# Mutating a nanobody against a Klebsiella glycosyltransferase

The surface this nanobody covers is a mostly helical patch, with a hydrophobic middle and charged side chains around its rim and on neighboring loops. It belongs to a Klebsiella glycosyltransferase family 2 protein, of which the sequence here may be a single domain.

Target sequence: MCKVSVIVPVYNVEKYLPECIDSLLKQTFEDVEFIFVNDGSTDLSSNILEKYKELDQRIIIINKTNGGVVTTRPIGLKSATGQYIMFLDSDDTLPPNAIETMYSLANSNNCERLC

Starting nanobody (VHH): QVQLQESGGGLVQAGGSLRLSCAASGITGRITAMAWYRQTPGKQRERIAIIYIADITFYVDSVKGRFTISRDDAKNTMYLQMNSLIPEDTAVYYCNLDAREGRRGGAFWGRGTQVTVSS

This is the structural model for those sequences.
Amino acid sequence: MCKVSVIVPVYNVEKYLPECIDSLLKQTFEDVEFIFVNDGSTDLSSNILEKYKELDQRIIIINKTNGGVVTTRPIGLKSATGQYIMFLDSDDTLPPNAIETMYSLANSNNCERLC
Amino acid sequence: QVQLQESGGGLVQAGGSLRLSCAASGITGRITAMAWYRQTPGKQRERIAIIYIADITFYVDSVKGRFTISRDDAKNTMYLQMNSLIPEDTAVYYCNLDAREGRRGGAFWGRGTQVTVSS
Repeated sequence: MCKVSVIVPVYNVEKYLPECIDSLLKQTFEDVEFIFVNDGSTDLSSNILEKYKELDQRIIIINKTNGGVVTTRPIGLKSATGQYIMFLDSDDTLPPNAIETMYSLANSNNCERLC
Repeated sequence: QVQLQESGGGLVQAGGSLRLSCAASGITGRITAMAWYRQTPGKQRERIAIIYIADITFYVDSVKGRFTISRDDAKNTMYLQMNSLIPEDTAVYYCNLDAREGRRGGAFWGRGTQVTVSS
């Protein structure tokens, strides 16, 4: 059980995914799980995810057949155990204090969903 | 303007080694990936090695165990150490670099360096 689940849809993003993952592993907030839902990628995306999982056990990889983001987010949500949920696009990054800041704001306002 | 300069190619006997270098200048933003490609006449350019941030690397099967890609961030230089060379490694070798600033990104190519492996 963790405080925050970050759900990241992944499809053919080998060029962007390492920077995305690196930004998540460098977060100041530690009580977090990172759920990557691999939507049937055909590039090195899946291989990159596996290498990062060897480095950090907070990474959770879910592989599915390609169905687009509409099918990908529900699968991530079903797996999530965090008190709060956060989505991140795999071609985006987070500043180091982003999760800590959002958790503090959500927890003080009793909000159950993070943007 | 981004410029990629390959060096280290040439003629070598089978079983020998070469070290290719790719020096990058004019980079704005963050380098997300660097790769080596090779091309023989009449064939498509093939990516043979790639290195991402955190030194995560991948190789095609034909070079795995013989070639090593690496980078020196202080010099903005990527390397390809090529060991146990065989005549089938004869090709023009190109360095390739992906860089981005925010969500804007681009791929850049060197002019290539010839590697010839004699039997």

All structures here are computer models, and every binding outcome is a prediction drawn from them, not a measurement. Residues are numbered sequentially along each chain, not by an antibody scheme.

In the starting model, the binder's CDR2 lies across target Pro18, Leu44 and Ile48. CDR1 meets target Glu19, framework Arg47 pairs with target Glu14, and CDR3 reaches target Lys15, Tyr16, Asp91 and Asp92. Each mutant is built on the current lead and compared with it, beginning with this design.

## 1. Y52R, T57R, D98G

Binder Tyr52 hydrogen-bonds to target Glu14 and rests against Pro18, Leu44 and Ile48. Binder Thr57 grazes target Lys51, and binder Asp98 forms a salt bridge with target Lys15. The mutant ranks lower and is dropped.

The nanobody docks differently, with its Arg52 now at target Glu33, Ile60 and Ser79. Its Arg57 finds no steady partner, and Gly98 only brushes target Met1. No single mutation can be blamed.

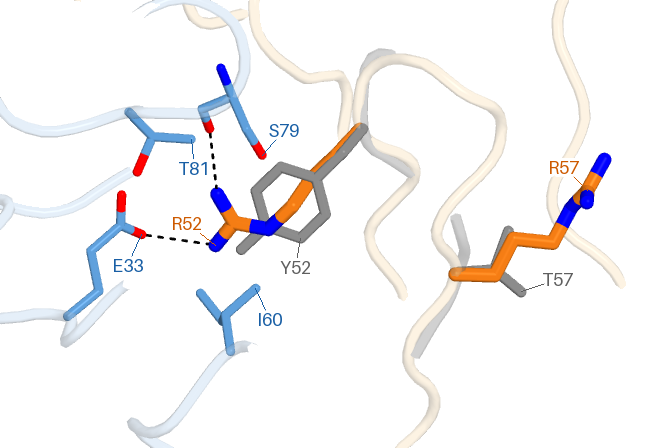
Y52R and T57R near target Glu33, Ile60 and Ser79, with the old binder overlaid on the new placement (old side chains gray, new ones orange, target residues blue). Each close-up shows one of several predicted models, with close polar atoms joined by dashes; only those that persist from model to model count as bonds in the text.

## 2. A54R

In CDR2, Ala54 makes only faint contact with the target's Tyr52. Arginine here is expected to enhance affinity, and the mutant becomes the current lead.

Binder Arg54 forms a salt bridge with target Asp22 and leans on the target's Tyr52. Its length and charge probably let it use both neighbors, outweighing the loss of the bridge between binder Asp98 and target Lys15.

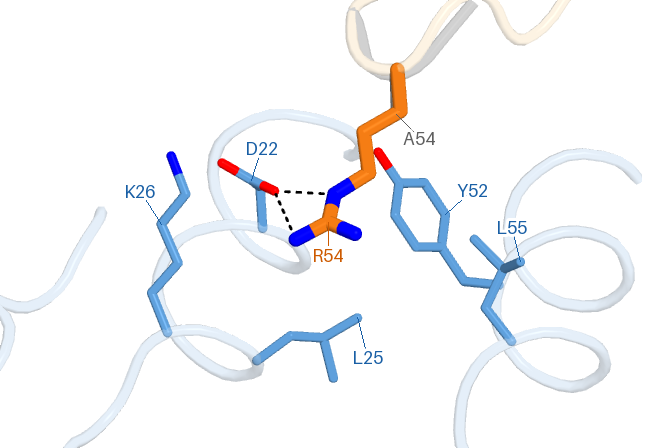
A54R beside target Asp22, Lys26 and Tyr52.

## 3. R100V

Arg100 of CDR3 lies against target Tyr16 and hydrogen-bonds to the backbone of Asp91. With valine the ranking is about the same, so the lead stays.

Val100 hardly reaches target Tyr16 and Glu19. The contacts do not explain why giving up so much costs so little.

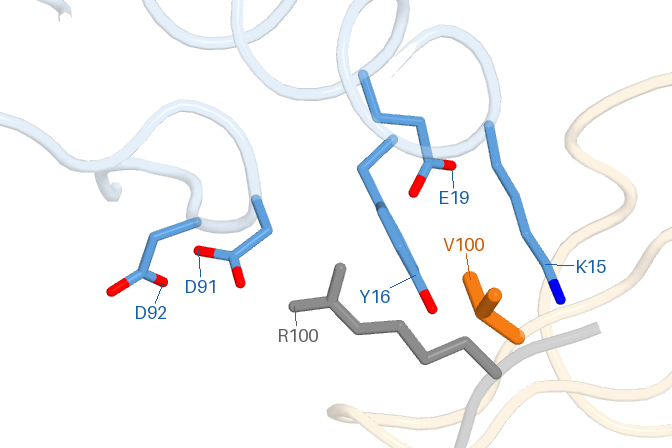
R100V near target Tyr16, Glu19 and Asp91.

## 4. R54K

Lysine replaces the binder arginine that engages target Asp22 and Tyr52. Predicted affinity is essentially unchanged, and Arg54 is retained.

Lys54 keeps the salt bridge but loses the tyrosine contact. Binder Asp98 regains its bridge to target Lys15, which may offset that loss.

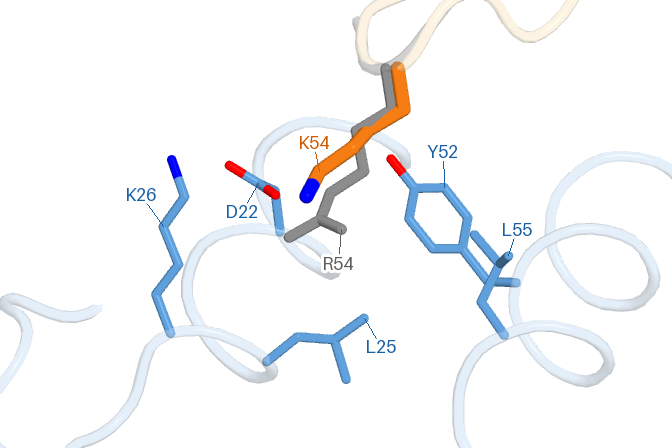
K54 in place of R54, with target Asp22 and Tyr52 alongside.

## 5. F58M

Phe58 of CDR2 covers target Leu44, Asn47, Ile48 and Lys51. Methionine is expected to reduce affinity and is not kept.

Met58 no longer reaches target Leu44, suggesting that a flexible chain covers this helix less well than a flat ring. Binder Ile56 picks up target Leu55, but binder Arg30 loses its bridge to target Glu19, and binder Arg100 its bond to target Asp91.

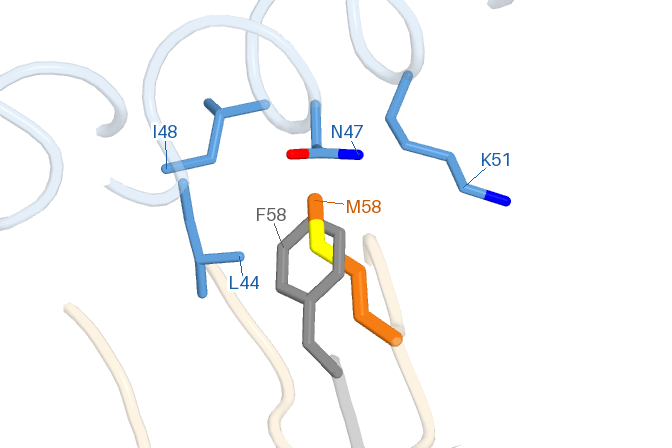
F58M against target Leu44, Asn47, Ile48 and Lys51.

## 6. R54E

This mutation reverses the charge of binder Arg54, the partner of target Asp22 and Tyr52. The mutant ranks below the lead and is set aside.

Glu54 puts a negative charge close to target Asp22. Repulsion in place of a salt bridge is the likely cause.

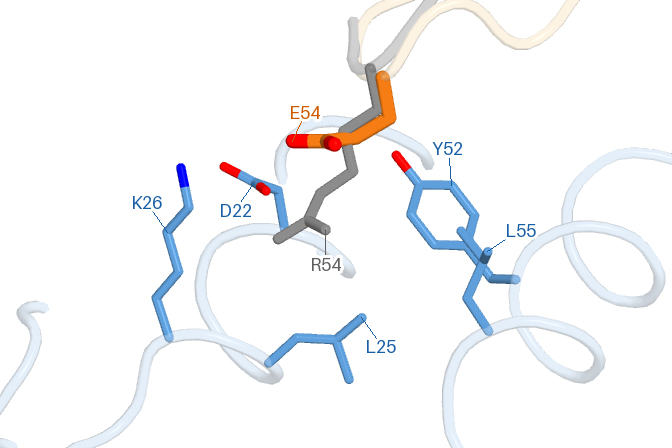
R54E with target Asp22, Lys26 and Tyr52.

## 7. Y52K

In the current lead, binder Tyr52 sits on target Pro18, Leu44 and Ile48. Lysine is expected to reduce affinity sharply, so tyrosine stays.

The mutant cannot be placed reliably on the target, leaving no new contacts to read. Plausibly, a charged chain is a poor substitute for a ring on this nonpolar patch.

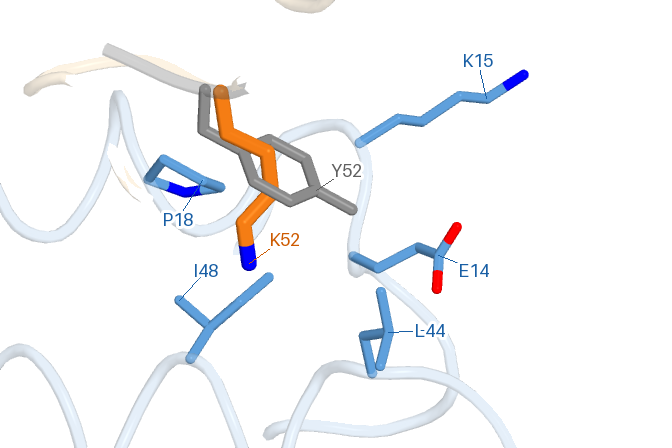
Y52K, overlaid on the lead's placement, near target Pro18, Leu44 and Ile48.

## 8. R30F, Y52H, D98L

Binder Arg30, in CDR1, forms a salt bridge with target Glu19. Binder Tyr52 covers the patch around target Pro18, while binder Asp98 skims target Lys15. Together the mutations rank far lower, and none is kept.

The modelling settles on no trustworthy complex. A lost salt bridge and a smaller, more polar ring at position 52 could both contribute, but the effects cannot be separated.

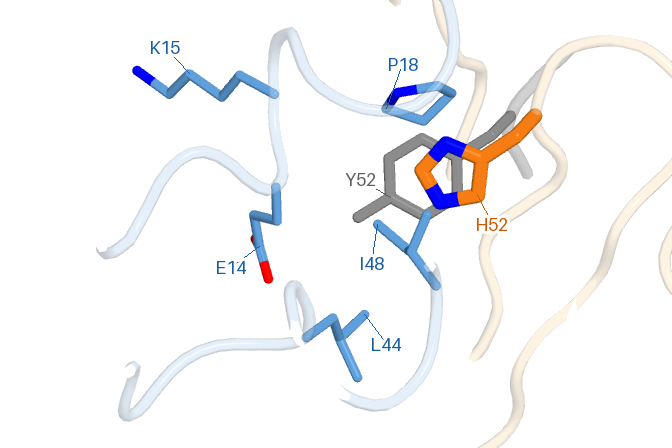
Y52H among target Glu14, Pro18, Leu44 and Ile48.

## 9. R54Y

An aromatic ring takes the place of binder Arg54, which bridges to target Asp22 and touches the target's Tyr52. A large drop in affinity is predicted, and the lead is unchanged.

Tyr54 hydrogen-bonds to target Asp22 and also contacts Leu25, Tyr52 and Leu55, while binder Arg100 loses its bond to target Asp91. Broader contact apparently cannot replace the positive charge, though that does not explain the size of the drop.

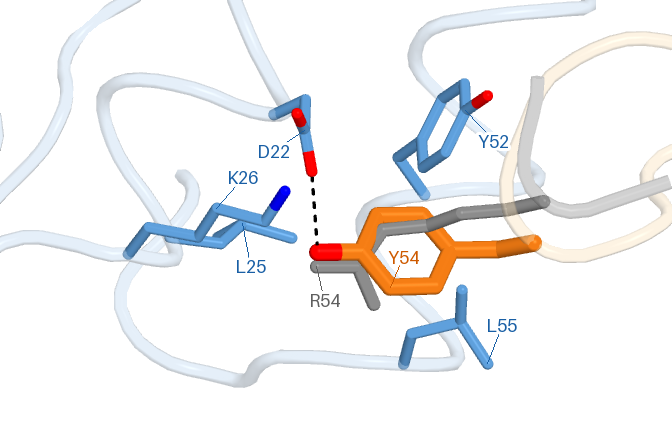
R54Y beside target Asp22, Leu25, Tyr52 and Leu55.

## 10. G105S

Gly105 in CDR3 has no lasting contact with the target. The serine mutant ranks higher and takes over as the current lead, carrying A54R with it.

Ser105 just reaches target Tyr16. So light a touch explains little, and serine may also help by making the loop less flexible.

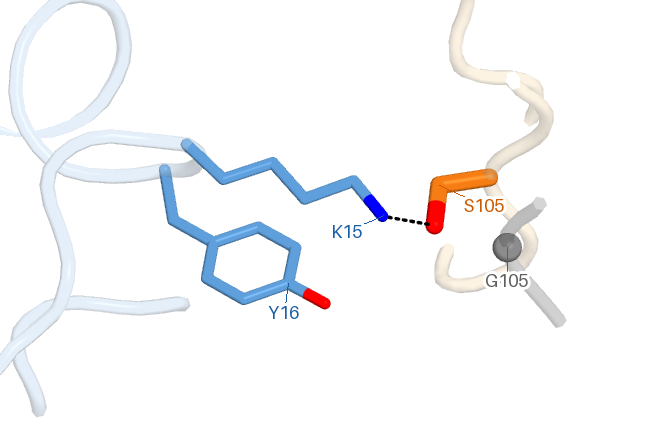
G105S near target Lys15 and Tyr16.

## 11. R30F, I56T, R100T

Binder Arg30 and Arg100 both pair with target Glu19 in this lead, and Arg100 also meets target Tyr16 and Asp91. Binder Ile56 rests against target Lys51 and Tyr52. The combination is expected to reduce affinity greatly and is discarded.

No dependable binding arrangement emerges. Stripping target Glu19 of its charged partners is a plausible cause, but the more polar Thr56 may matter too.

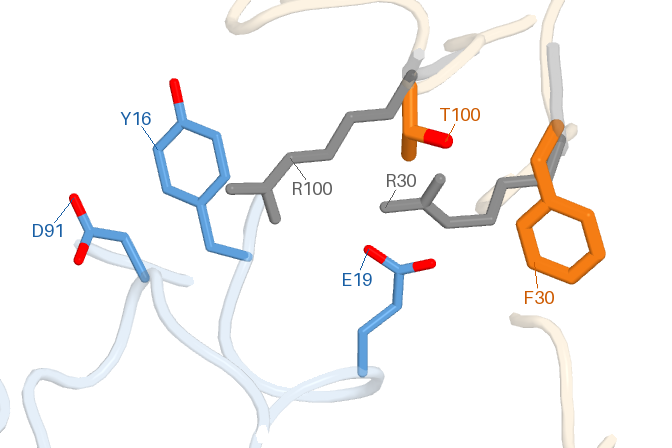
R100T and R30F, overlaid on the lead's placement, near target Tyr16, Glu19 and Asp91.

## 12. Y52F

This mutation removes the hydroxyl from binder Tyr52, whose ring contacts target Pro18, Leu44 and Ile48. The mutant ranks level with the lead, which remains in place.

Phe52 preserves those contacts and also touches target Glu14. The ring seems to do the work, with the hydroxyl dispensable.

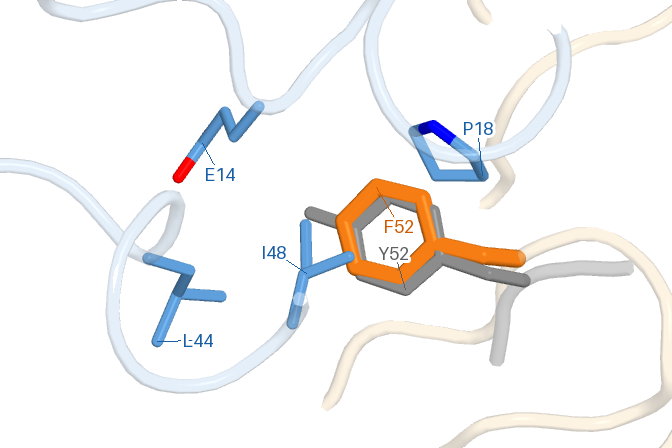
Y52F against target Glu14, Pro18, Leu44 and Ile48.

## 13. R100L

Binder Arg100 lies along target Tyr16, pairs with Glu19 and bonds to the Asp91 backbone. Leucine ranks lower, so arginine stays.

Leu100 keeps only the contact with target Tyr16. Valine was tolerated in an earlier lead where Arg100 lacked the Glu19 bridge, so this position may matter more when that bridge is present.

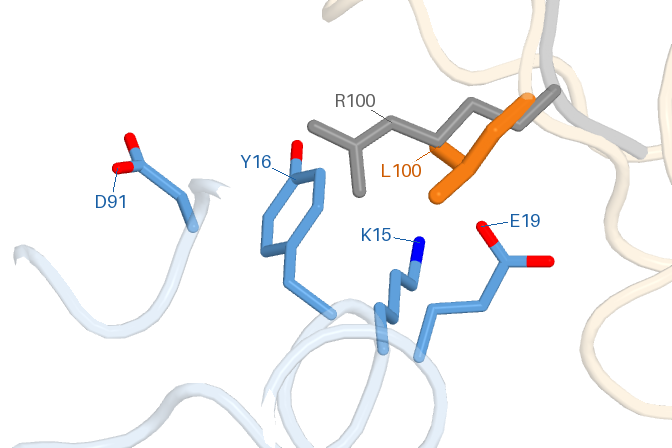
R100L beside target Tyr16, Glu19 and Asp91.

## 14. I56V, T57R, R100H

Binder Ile56 contacts target Lys51 and Tyr52, and binder Thr57 has no steady partner. Binder Arg100 engages target Tyr16, Glu19 and Asp91. These mutations are expected to reduce affinity and are not carried forward.

Val56 keeps the same neighbors, and Arg57 grazes target Lys51. His100 stays on target Tyr16 but offers Glu19 only a hydrogen bond and misses Asp91. Elsewhere, binder Arg30 gains a bridge to target Asp22 while nearing the like-charged Lys26, and binder Tyr52 slips off target Leu44. The cost could come from any of these shifts.

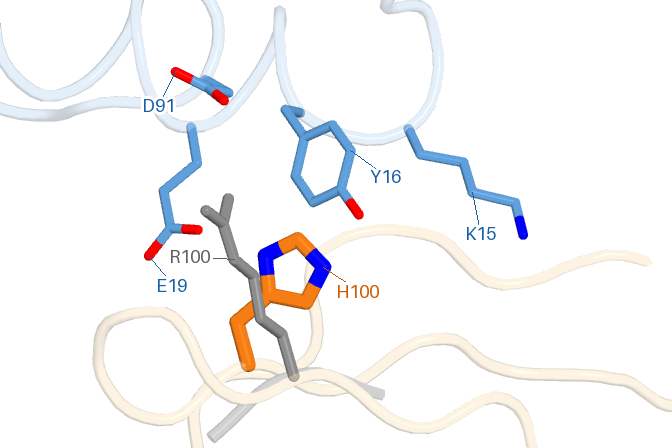
R100H near target Tyr16, Glu19 and Asp91.

## 15. R54K

Lysine again replaces binder Arg54 at target Asp22 and Tyr52, now in the lead containing Ser105. This time the mutant ranks lower, and arginine is kept.

As before, Lys54 holds the salt bridge without the tyrosine contact, but nothing is gained elsewhere. Charge appears to supply only part of arginine's value.

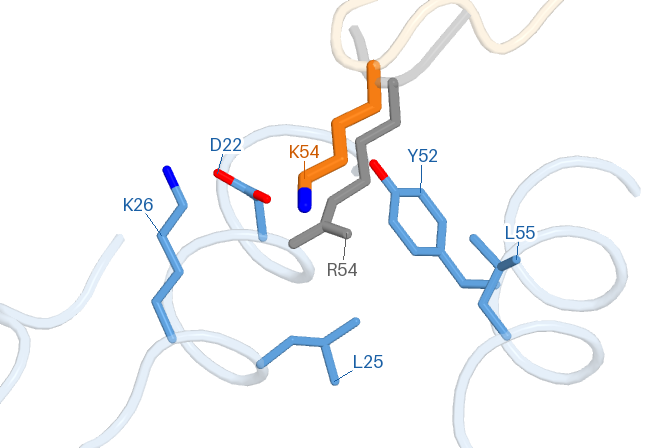
R54K beside target Asp22, Lys26 and Tyr52.

## 16. Y52R

Arginine alone now replaces binder Tyr52 over target Pro18, Leu44 and Ile48. The mutant falls far below the lead in the ranking and is dropped.

Its position on the target is too uncertain to interpret. Taken with the lysine and phenylalanine mutants, this suggests that the patch needs a hydrophobic ring, despite the acidic target Glu14 nearby.

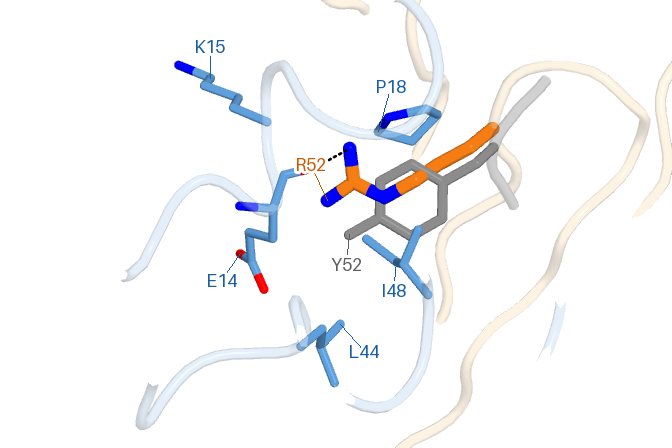
Y52R near target Glu14, Pro18, Leu44 and Ile48.

## 17. T32L, A33F, Y52F

In CDR1, Thr32 touches target Glu19 and Ala33 makes no regular contact. Binder Tyr52 occupies the patch of target Pro18, Leu44 and Ile48. The set is expected to enhance affinity, and this mutant becomes the current lead.

Leu32 lies against target Tyr16, Phe33 meets target Lys15, and Phe52 keeps the tyrosine's contacts. Since Y52F alone was neutral, the gain probably comes from added nonpolar contact in CDR1, though neither mutation there is isolated.

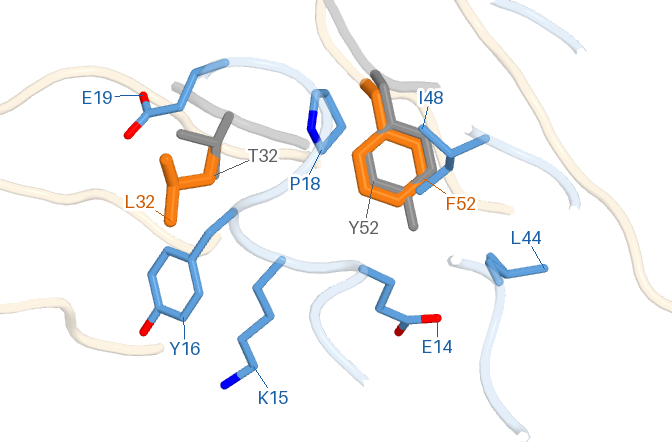
Y52F and T32L with target Tyr16, Pro18, Glu19, Leu44 and Ile48.

## 18. F33L

Binder Phe33 rests against target Lys15. Leucine leaves predicted affinity about where it was, and the lead keeps phenylalanine.

Leu33 holds the same contact, and binder Phe52 adds one with target Glu14. A sizeable hydrophobic side chain seems sufficient here, aromatic or not.

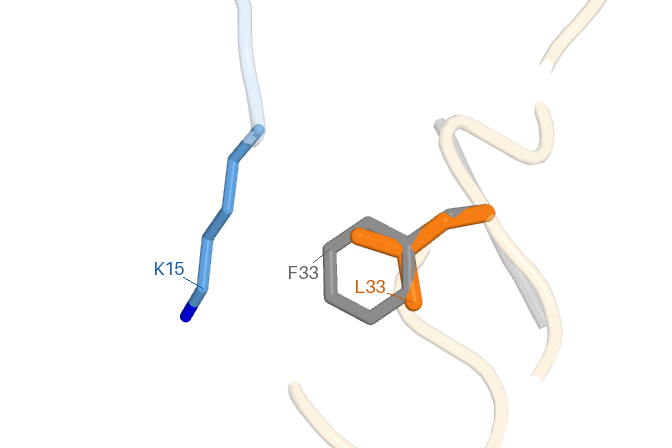
F33L next to target Lys15.

## 19. R54N

A shorter, neutral amide replaces binder Arg54 at target Asp22 and Tyr52. It is expected to reduce affinity and is not adopted.

Asn54 hydrogen-bonds to both residues, which probably falls short of a salt bridge. Its neighbors shift as well. The backbone of binder Thr57 gains a bond to target Lys51, but binder Phe52 leaves target Leu44, and binder Ile53 loses target Pro18 and Asp22.

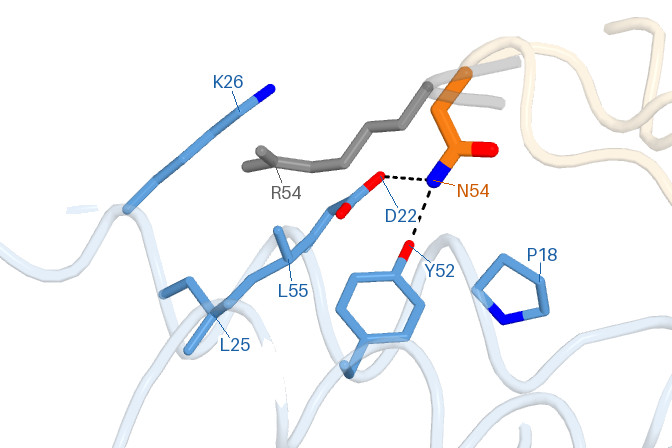
R54N among target Pro18, Asp22 and Tyr52.

## The final design and what the target wants

The best design is mutant 17, which carries T32L, A33F, Y52F, A54R and G105S. It ranks far higher than the starting nanobody, and its interface is predicted with confidence.

Final sequence: QVQLQESGGGLVQAGGSLRLSCAASGITGRILFMAWYRQTPGKQRERIAIIFIRDITFYVDSVKGRFTISRDDAKNTMYLQMNSLIPEDTAVYYCNLDAREGRRSGAFWGRGTQVTVSS

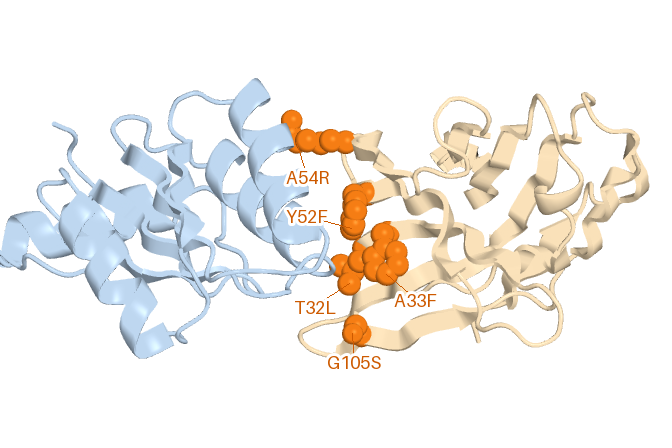
The final complex, with the target pale blue, the binder pale orange and the side chains that differ from the start as orange spheres.

The predictions favor a hydrophobic core in CDR2. Binder position 52 suits phenylalanine or tyrosine over target Pro18, Leu44 and Ile48, and position 58 prefers phenylalanine to methionine along the helix from target Leu44 to Lys51. Binder Ile53 and Ile56 complete this core, though neither was varied alone.

Around it, the models favor positive charges facing the target's acids. Arginine is the most dependable choice at binder position 54, where it reaches both target Asp22 and Tyr52. Binder Arg30 and Arg100 pair with target Glu19, although the evidence at position 100 is mixed. Binder Arg47 and Arg103, never mutated, bridge to target Glu14 and to Asp91 and Asp92 respectively.

Near target Lys15 and Tyr16, the predictions favor leucine at binder position 32 together with phenylalanine or leucine at 33. They also favor serine at 105, which hydrogen-bonds to target Tyr16 in the final model, where binder Asp98 again pairs with target Lys15.

They disfavor lysine or arginine at binder position 52, an acidic or uncharged side chain at 54 even when it makes hydrogen bonds, and combinations that take away the arginines facing target Glu19.